Engineer: The target is a carboxypeptidase-like regulatory domain-containing protein from Flavobacteriaceae.

Target sequence: MQNIFLLVVLVFSLSLYSQNKGVIKGNIIDLEANGEPMLFANVQIKNTDWATQTNFNGNFELSGIEVGEYVLEVNFLGYETLEVPVNVTEDQITRVDKGMTAKTLSMVELTQKNSKAVTTAVASIEKEE

Starting binder: DELSPEELQEALKKLIRAIRKALRKIAKRGNPAGRQRLAEMLREFNANAGDDDDVALLLRLVKMKKAIKELLDDDD

Predicted structure:
């Protein structure tokens, strides 16, 4: 009797914790390429271990996310970082559908810095082919 | 001999387009092992994507393009 009651309380408690979770899904597109899917972008909830990558279709899913408010961070080198505030609610799917644009370089910094080294590095790539 | 800031902005966009084109080529080949290697490499390049100043960013993009091209050339 007592062991069955303890097991039921334990299972019920685990179910309650499991029900305090939601899902973030979405699609990321490349605005530098006419809205084609953004493949293999890093998608992470800022300051947590919840992370994934977008697939061939630019889709991602983060499951089992504790209820709460977060910032979703999407990164791809050369693109402006997306930071999207999200509110994850119990047993709900929160969708994030966004496009990424190329990073805008600082024109003042580039005119003052080692632009010659960068020019040489960029030119070396074109000469390889 | 040196690129203007506007030309460097265009170079960034050209690098991004070249990288994306190479990614599509690898994805089209349907090789699961190659796709896994690509995913792992991109995870590393993209992990600190927001941390660089603009010069460091351009240099890292050049490295990324070279790494992706090596993956294409090492195709089995």
């Amino acid at each position: 009797m007592q062991n069955i009651f303890l097991l039921v309380v334990l299972v019920f408690s685990l179910s309650l914790y499991s029900q305090n979770k939601g899902v973030i899904k979405g699609n990321i597109i490349d605005l530098e390429a006419n809205g084609e899917p953004m493949l293999f972008a890093n998608v992470q909830i800022k300051n947590t271990d919840w992370a994934t990558q977008t697939n061939f279709n630019g889709n991602f899913e983060l499951s089992g996310i504790e209820v709460g408010e977060y910032v979703l961070e999407v990164n791809f080198l050369g693109y402006e970082t997306l930071e999207v505030p999200v509110n994850v609610t119990e047993d709900q799917i929160t969708r994030v559908d966004k496009g990424m644009t190329a990073k805008t370089l600082s024109m003042v910094e580039l005119t003052q810095k080692n632009s010659k080294a960068v020019t040489t590095a960029v030119a070396s790539i074109e000469k390889e082919e | 001999d040196e690129l203007s800031p506007e030309e460097l902005q265009e170079a960034l966009k050209k690098l991004i387009r070249a990288i994306r084109k190479a990614l599509r080529k690898i994805a089209k080949r349907g090789n699961p092992a190659g796709r896994q290697r690509l995913a792992e490499m991109l995870r590393e390049f993209n992990a600190n994507a927001g941390d660089d100043d603009d010069v460091a960013l351009l240099l890292r993009l050049v490295k990324m393009k070279k790494a992706i091209k090596e993956l294409l050339d090492d195709d089995d």

Analyst: Every structure and outcome here is a computed prediction, with no experimental confirmation.

Engineer: What does I16K+L23N+K65V do to the binder?

Analyst: It is predicted to impair binding. In helix 1, I16 rests against target G78, Y79 and A102, whereas lysine only hydrogen-bonds to Y79. Asparagine at 23 gives up leucine's contact with target F76. Position 65, in helix 3, still meets target I125. Lost hydrophobic packing is a plausible cause, though no single mutation can be blamed. The start remains the working design.

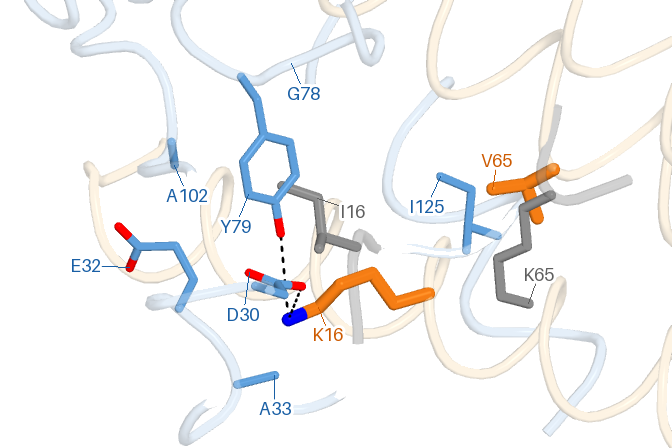
I16K and K65V near target G78, Y79, A102 and I125, with old side chains gray, new ones orange and target residues blue. Throughout, dashed lines are the polar contacts of just the one model drawn; the text follows the consensus of the predictions, so the two can differ.

Engineer: How about L12F+I16V+K65R?

Analyst: Predicted binding is about the same, so they are not kept. In helix 1, phenylalanine at 12 retains target L105 and also reaches G78 and K103, while the smaller valine at 16 holds only Y79. Arginine at 65 still lies against target I125. The gains and losses may cancel.

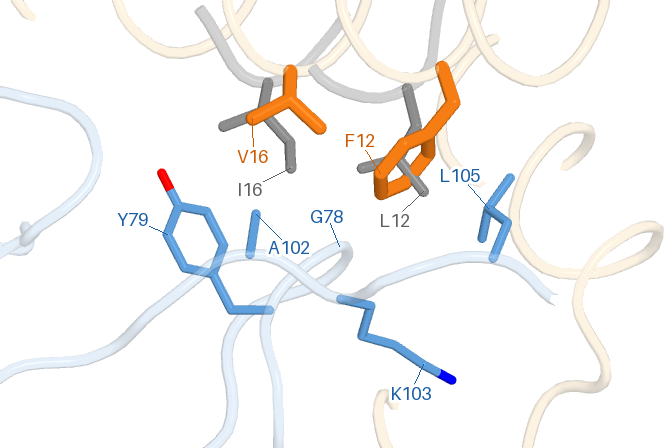
L12F and I16V with target G78, Y79, A102, K103 and L105.

Engineer: And L3E, in the N-terminal loop?

Analyst: Computed binding hardly moves, and the working design stands. Leucine leans on target T119, while glutamate finds no lasting partner, suggesting that this contact contributes little.

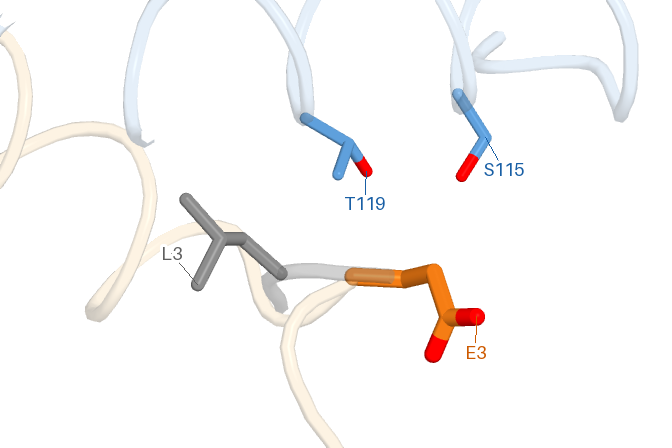
L3E with target S115 and T119.

Engineer: What happens with E2G+L3M+P5Q?

Analyst: The candidate is level by the score and is set aside. Position 2 stays peripheral, and methionine at 3 only grazes target T119. In helix 1, position 5 exchanges proline's packing against target M107, L110 and T111 for a glutamine hydrogen bond to the L105 backbone. This end of the binder seems tolerant.

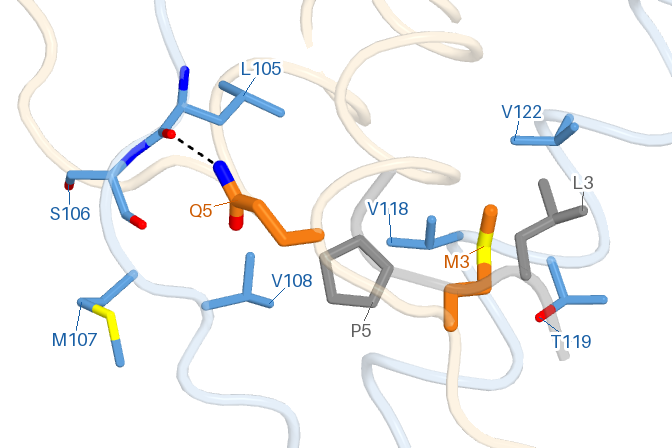
L3M and P5Q near target L105, M107, V118 and T119.

Engineer: What about R43A, in helix 2?

Analyst: It is computed to be neutral, so arginine stays. R43 makes a backbone hydrogen bond with target N42 and both hydrogen-bonds to and lies against Q53. Alanine only brushes Q53. Perhaps those polar contacts are worth little more than contact with water.

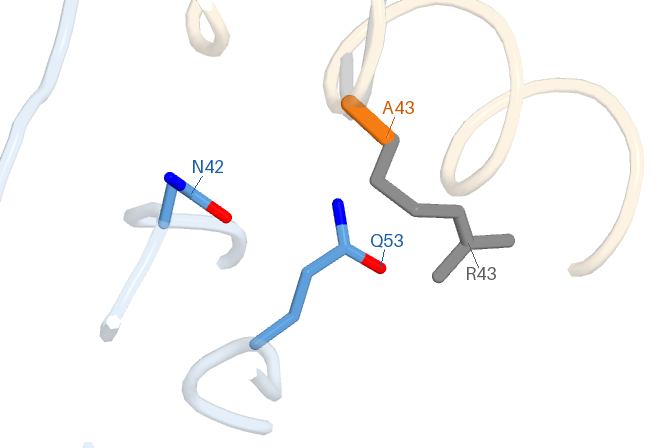
R43A with target N42 and Q53.

Engineer: How does L57Q fare, in helix 3?

Analyst: Predicted binding is essentially unchanged, and leucine remains. Glutamine preserves the packing against target L77 and K103 and adds a hydrogen bond to the G78 backbone. The site evidently accepts a polar side chain.

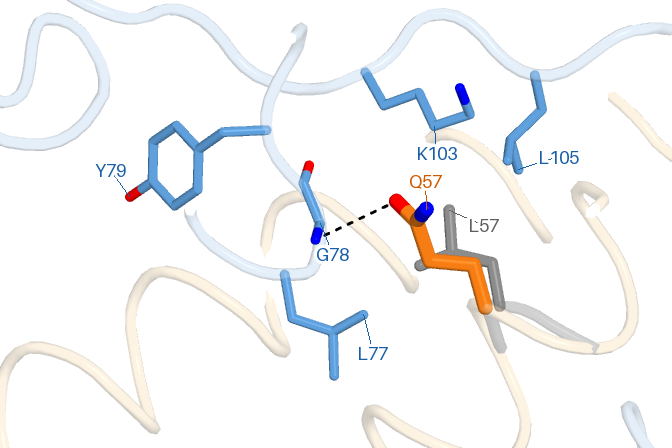
L57Q with target L77, G78 and K103.

Engineer: What comes of A27G+N46R+A49F?

Analyst: Computed binding holds steady, and none is adopted. Glycine at 27 loosens helix 1's contact with target F56. In helix 2, N46 hydrogen-bonds to the backbone of target F40 and L77, while arginine instead lies against N42 and Q53. Phenylalanine at loop position 49 extends alanine's contact with target L77 to N75 and F76, which may compensate.

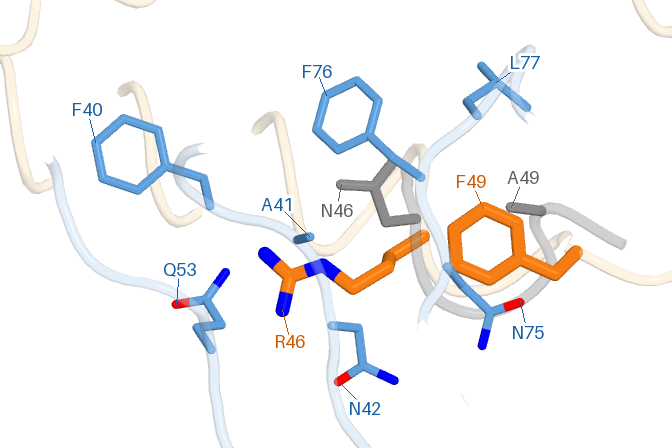
N46R and A49F near target F40, N42, Q53, N75, F76 and L77.

Engineer: And A39R+R43A+F45Y, all in helix 2?

Analyst: They are predicted to leave binding much as it is, so the working design stands. Arginine at 39 keeps alanine's packing on target F40 and its backbone hydrogen bond with Q53. Alanine at 43 again sheds arginine's bonds, and either ring at 45 only skims target L77.

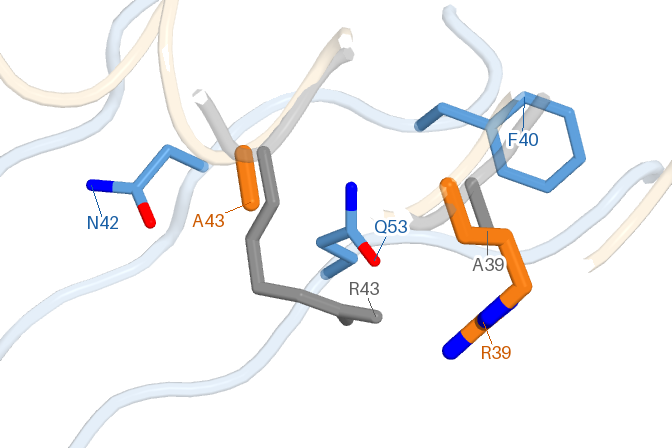
A39R and R43A with target F40, N42 and Q53.

Engineer: What does D53E do, in the loop before helix 3?

Analyst: It ties by the score and is not kept. Aspartate forms a salt bridge with target K113 but sits near the like-charged E109. Glutamate loses the bridge and eases away from E109, so attraction and repulsion may fade together.

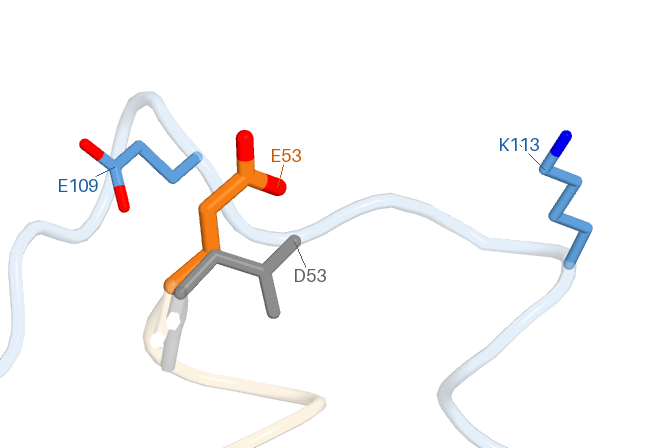
D53E with target E109 and K113.

Engineer: How about L23I?

Analyst: Predicted binding is stronger, and this becomes the working design. Leucine contacts target F76, whereas isoleucine meets L39, F40 and F76. Binder R20 also gains contact with F76. Isoleucine is the same size but branches closer to the backbone, a shape that probably suits this hydrophobic patch better.

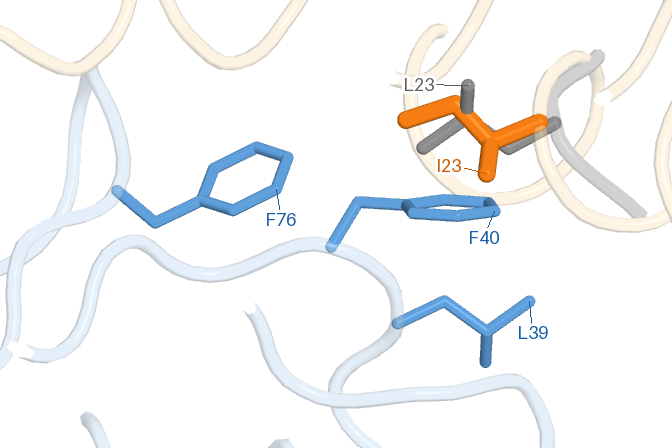
L23I with target L39, F40 and F76.

Engineer: What about E6D+D52E+L58I on that background?

Analyst: Computed binding stays about level, so they are dropped. The acids at 6 and 52 have little contact before or after. In helix 3, isoleucine at 58 keeps target V118 but loses L105, and binder I23 slips off target F40 and F76. The contacts do not explain why these losses are tolerated.

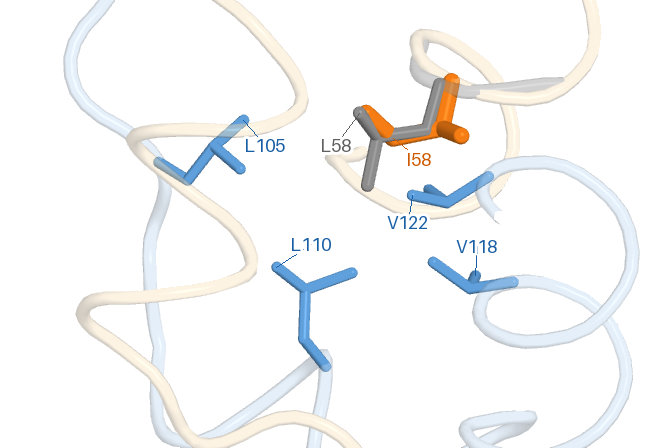
L58I with target L105, L110, V118 and V122.

Engineer: And L3Y+L8I+N46T?

Analyst: The combination is computed to be neutral and is not carried forward. Tyrosine at 3 still covers target T119 and V122 but loses a backbone hydrogen bond. In helix 1, isoleucine at 8 adds target V118 and V122 to L110. Threonine at 46 forfeits asparagine's hydrogen bonds, a loss the extra packing may offset.

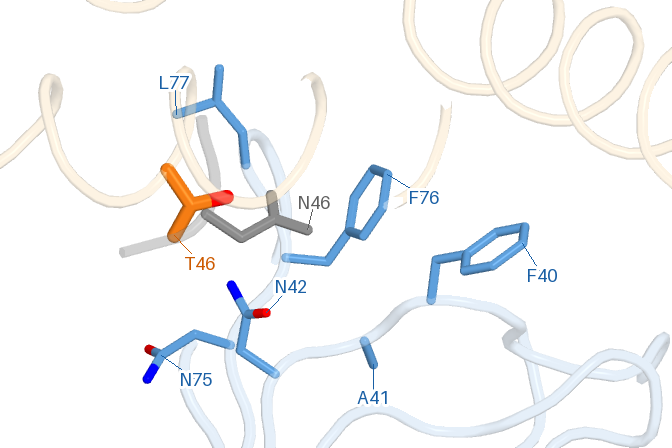
N46T near target F40, N42, N75, F76 and L77.

Engineer: How does L8F+I23W+V62Y compare?

Analyst: It is inferior by the score, so the L23I design stays. Phenylalanine at 8 keeps target L110 and adds V118, but tryptophan at 23 retains only F76, losing L39 and F40. In helix 3, V62 fits against target A121, V122 and I125, while tyrosine meets A121 and S124. The rings at 23 and 62 may be too bulky, though their effects are not separated.

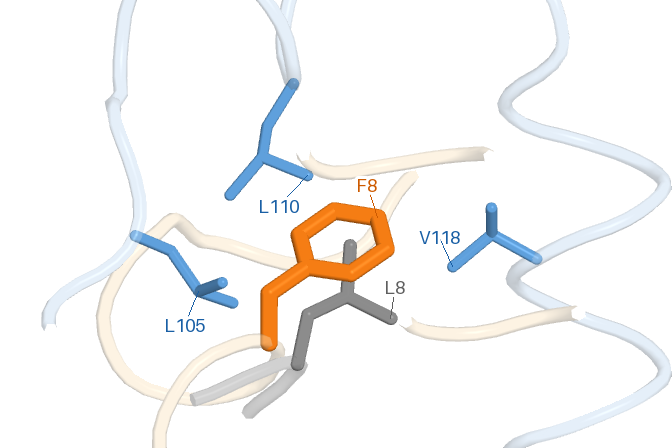
L8F with target L105, L110 and V118.

Engineer: What happens with R35K+L59T+M64F?

Analyst: Computed binding goes down, and the working design is unchanged. Lysine at 35, in helix 2, loses arginine's contact with target F56. In helix 3, threonine at 59 lets go of target V118, and phenylalanine at 64 fails to hold F76 and L77 as the flexible methionine does. All three shed nonpolar contact, so any could contribute.

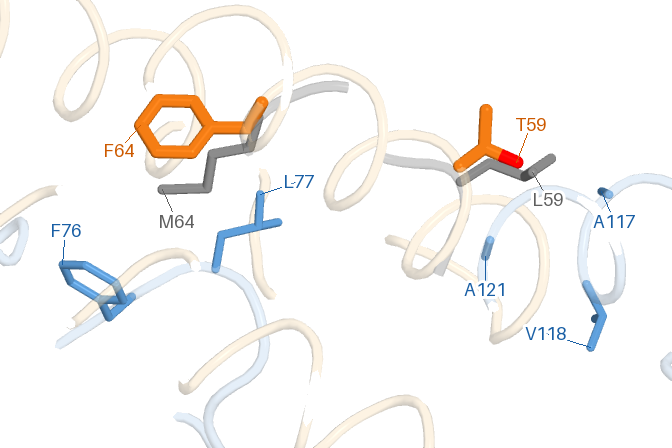
M64F and L59T near target F76, L77 and V118.

Engineer: What about D52L+D54S+L57T, around the start of helix 3?

Analyst: They are predicted to improve binding, and all three join the working design. D54 places a negative charge beside target E109. Serine removes that charge and adds a hydrogen bond to E109, while keeping the bond to the S106 backbone. Position 52, previously marginal, gains a backbone hydrogen bond with target K103. Threonine at 57 trades packing on target L77, G78 and K103 for a hydrogen bond to K103. Relieved repulsion and new bonds are plausible reasons, but no mutation is isolated.

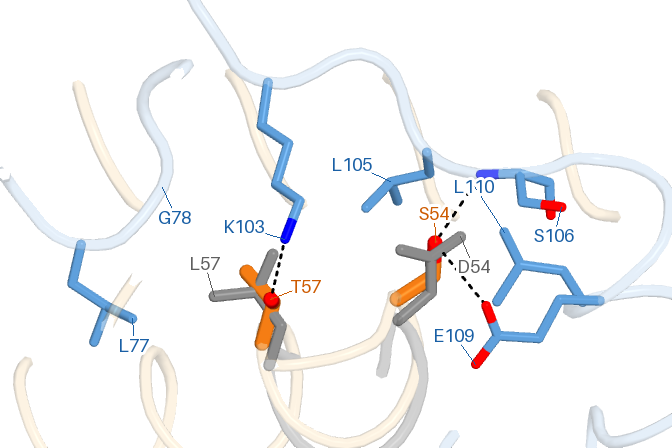
D54S and L57T near target L77, K103, S106 and E109.

Engineer: And I16R+V62A+M64F?

Analyst: Predicted binding is weaker, so they are rejected. Of isoleucine's target partners E32, G78, Y79 and A102, arginine keeps only A102. Alanine at 62 no longer reaches target V122 or I125, and phenylalanine at 64 keeps L77 but loses F76. Thinner packing at all three sites is the likely cost.

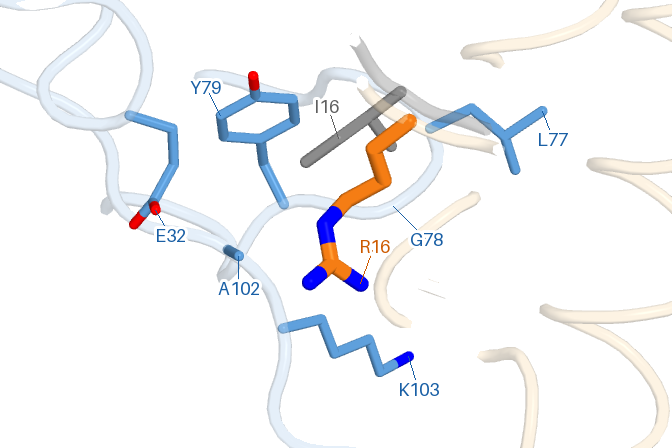
I16R near target E32, G78, Y79 and A102.

Engineer: Which design comes out best overall?

Analyst: The one carrying L23I+D52L+D54S+L57T, which has a confidently modelled interface and stronger predicted binding than the start.

Final binder: DELSPEELQEALKKLIRAIRKAIRKIAKRGNPAGRQRLAEMLREFNANAGDLDSVATLLRLVKMKKAIKELLDDDD

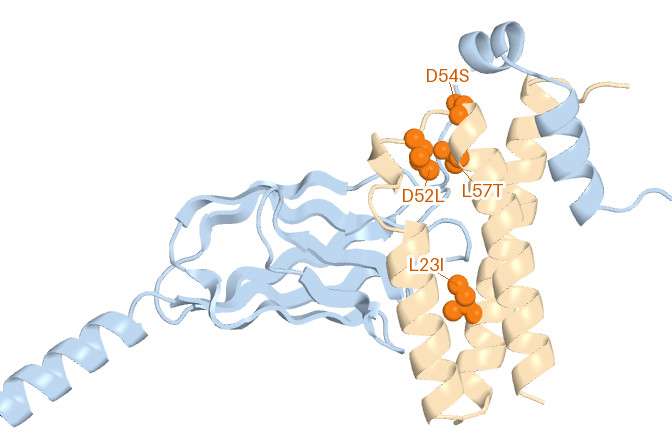
The whole final complex, with the target pale blue, the binder pale orange and side chains that differ from the start as orange spheres.

Engineer: What does this target want from a binder?

Analyst: The predictions favor medium-sized hydrophobic side chains on its nonpolar patches. The clearest case is isoleucine at binder 23, near target L39, F40 and F76, although only its L39 contact persists in the final model. Combined mutations also support isoleucine or valine at 16 against target Y79, valine at 62 against A121, V122 and I125, and methionine at 64 against F76 and L77.

Near target K103 and E109, they favor leucine at 52 together with small, uncharged hydrogen-bonding residues at 54 and 57. Binder R20 and R24 form salt bridges with target E36, but their value is untested. Positions 3, 43 and 53 tolerate the substitutions tried.

The mutations to avoid, each seen only in combinations with weaker predicted binding, include long positive side chains at 16, asparagine or tryptophan at 23, alanine or tyrosine at 62, and phenylalanine at 64.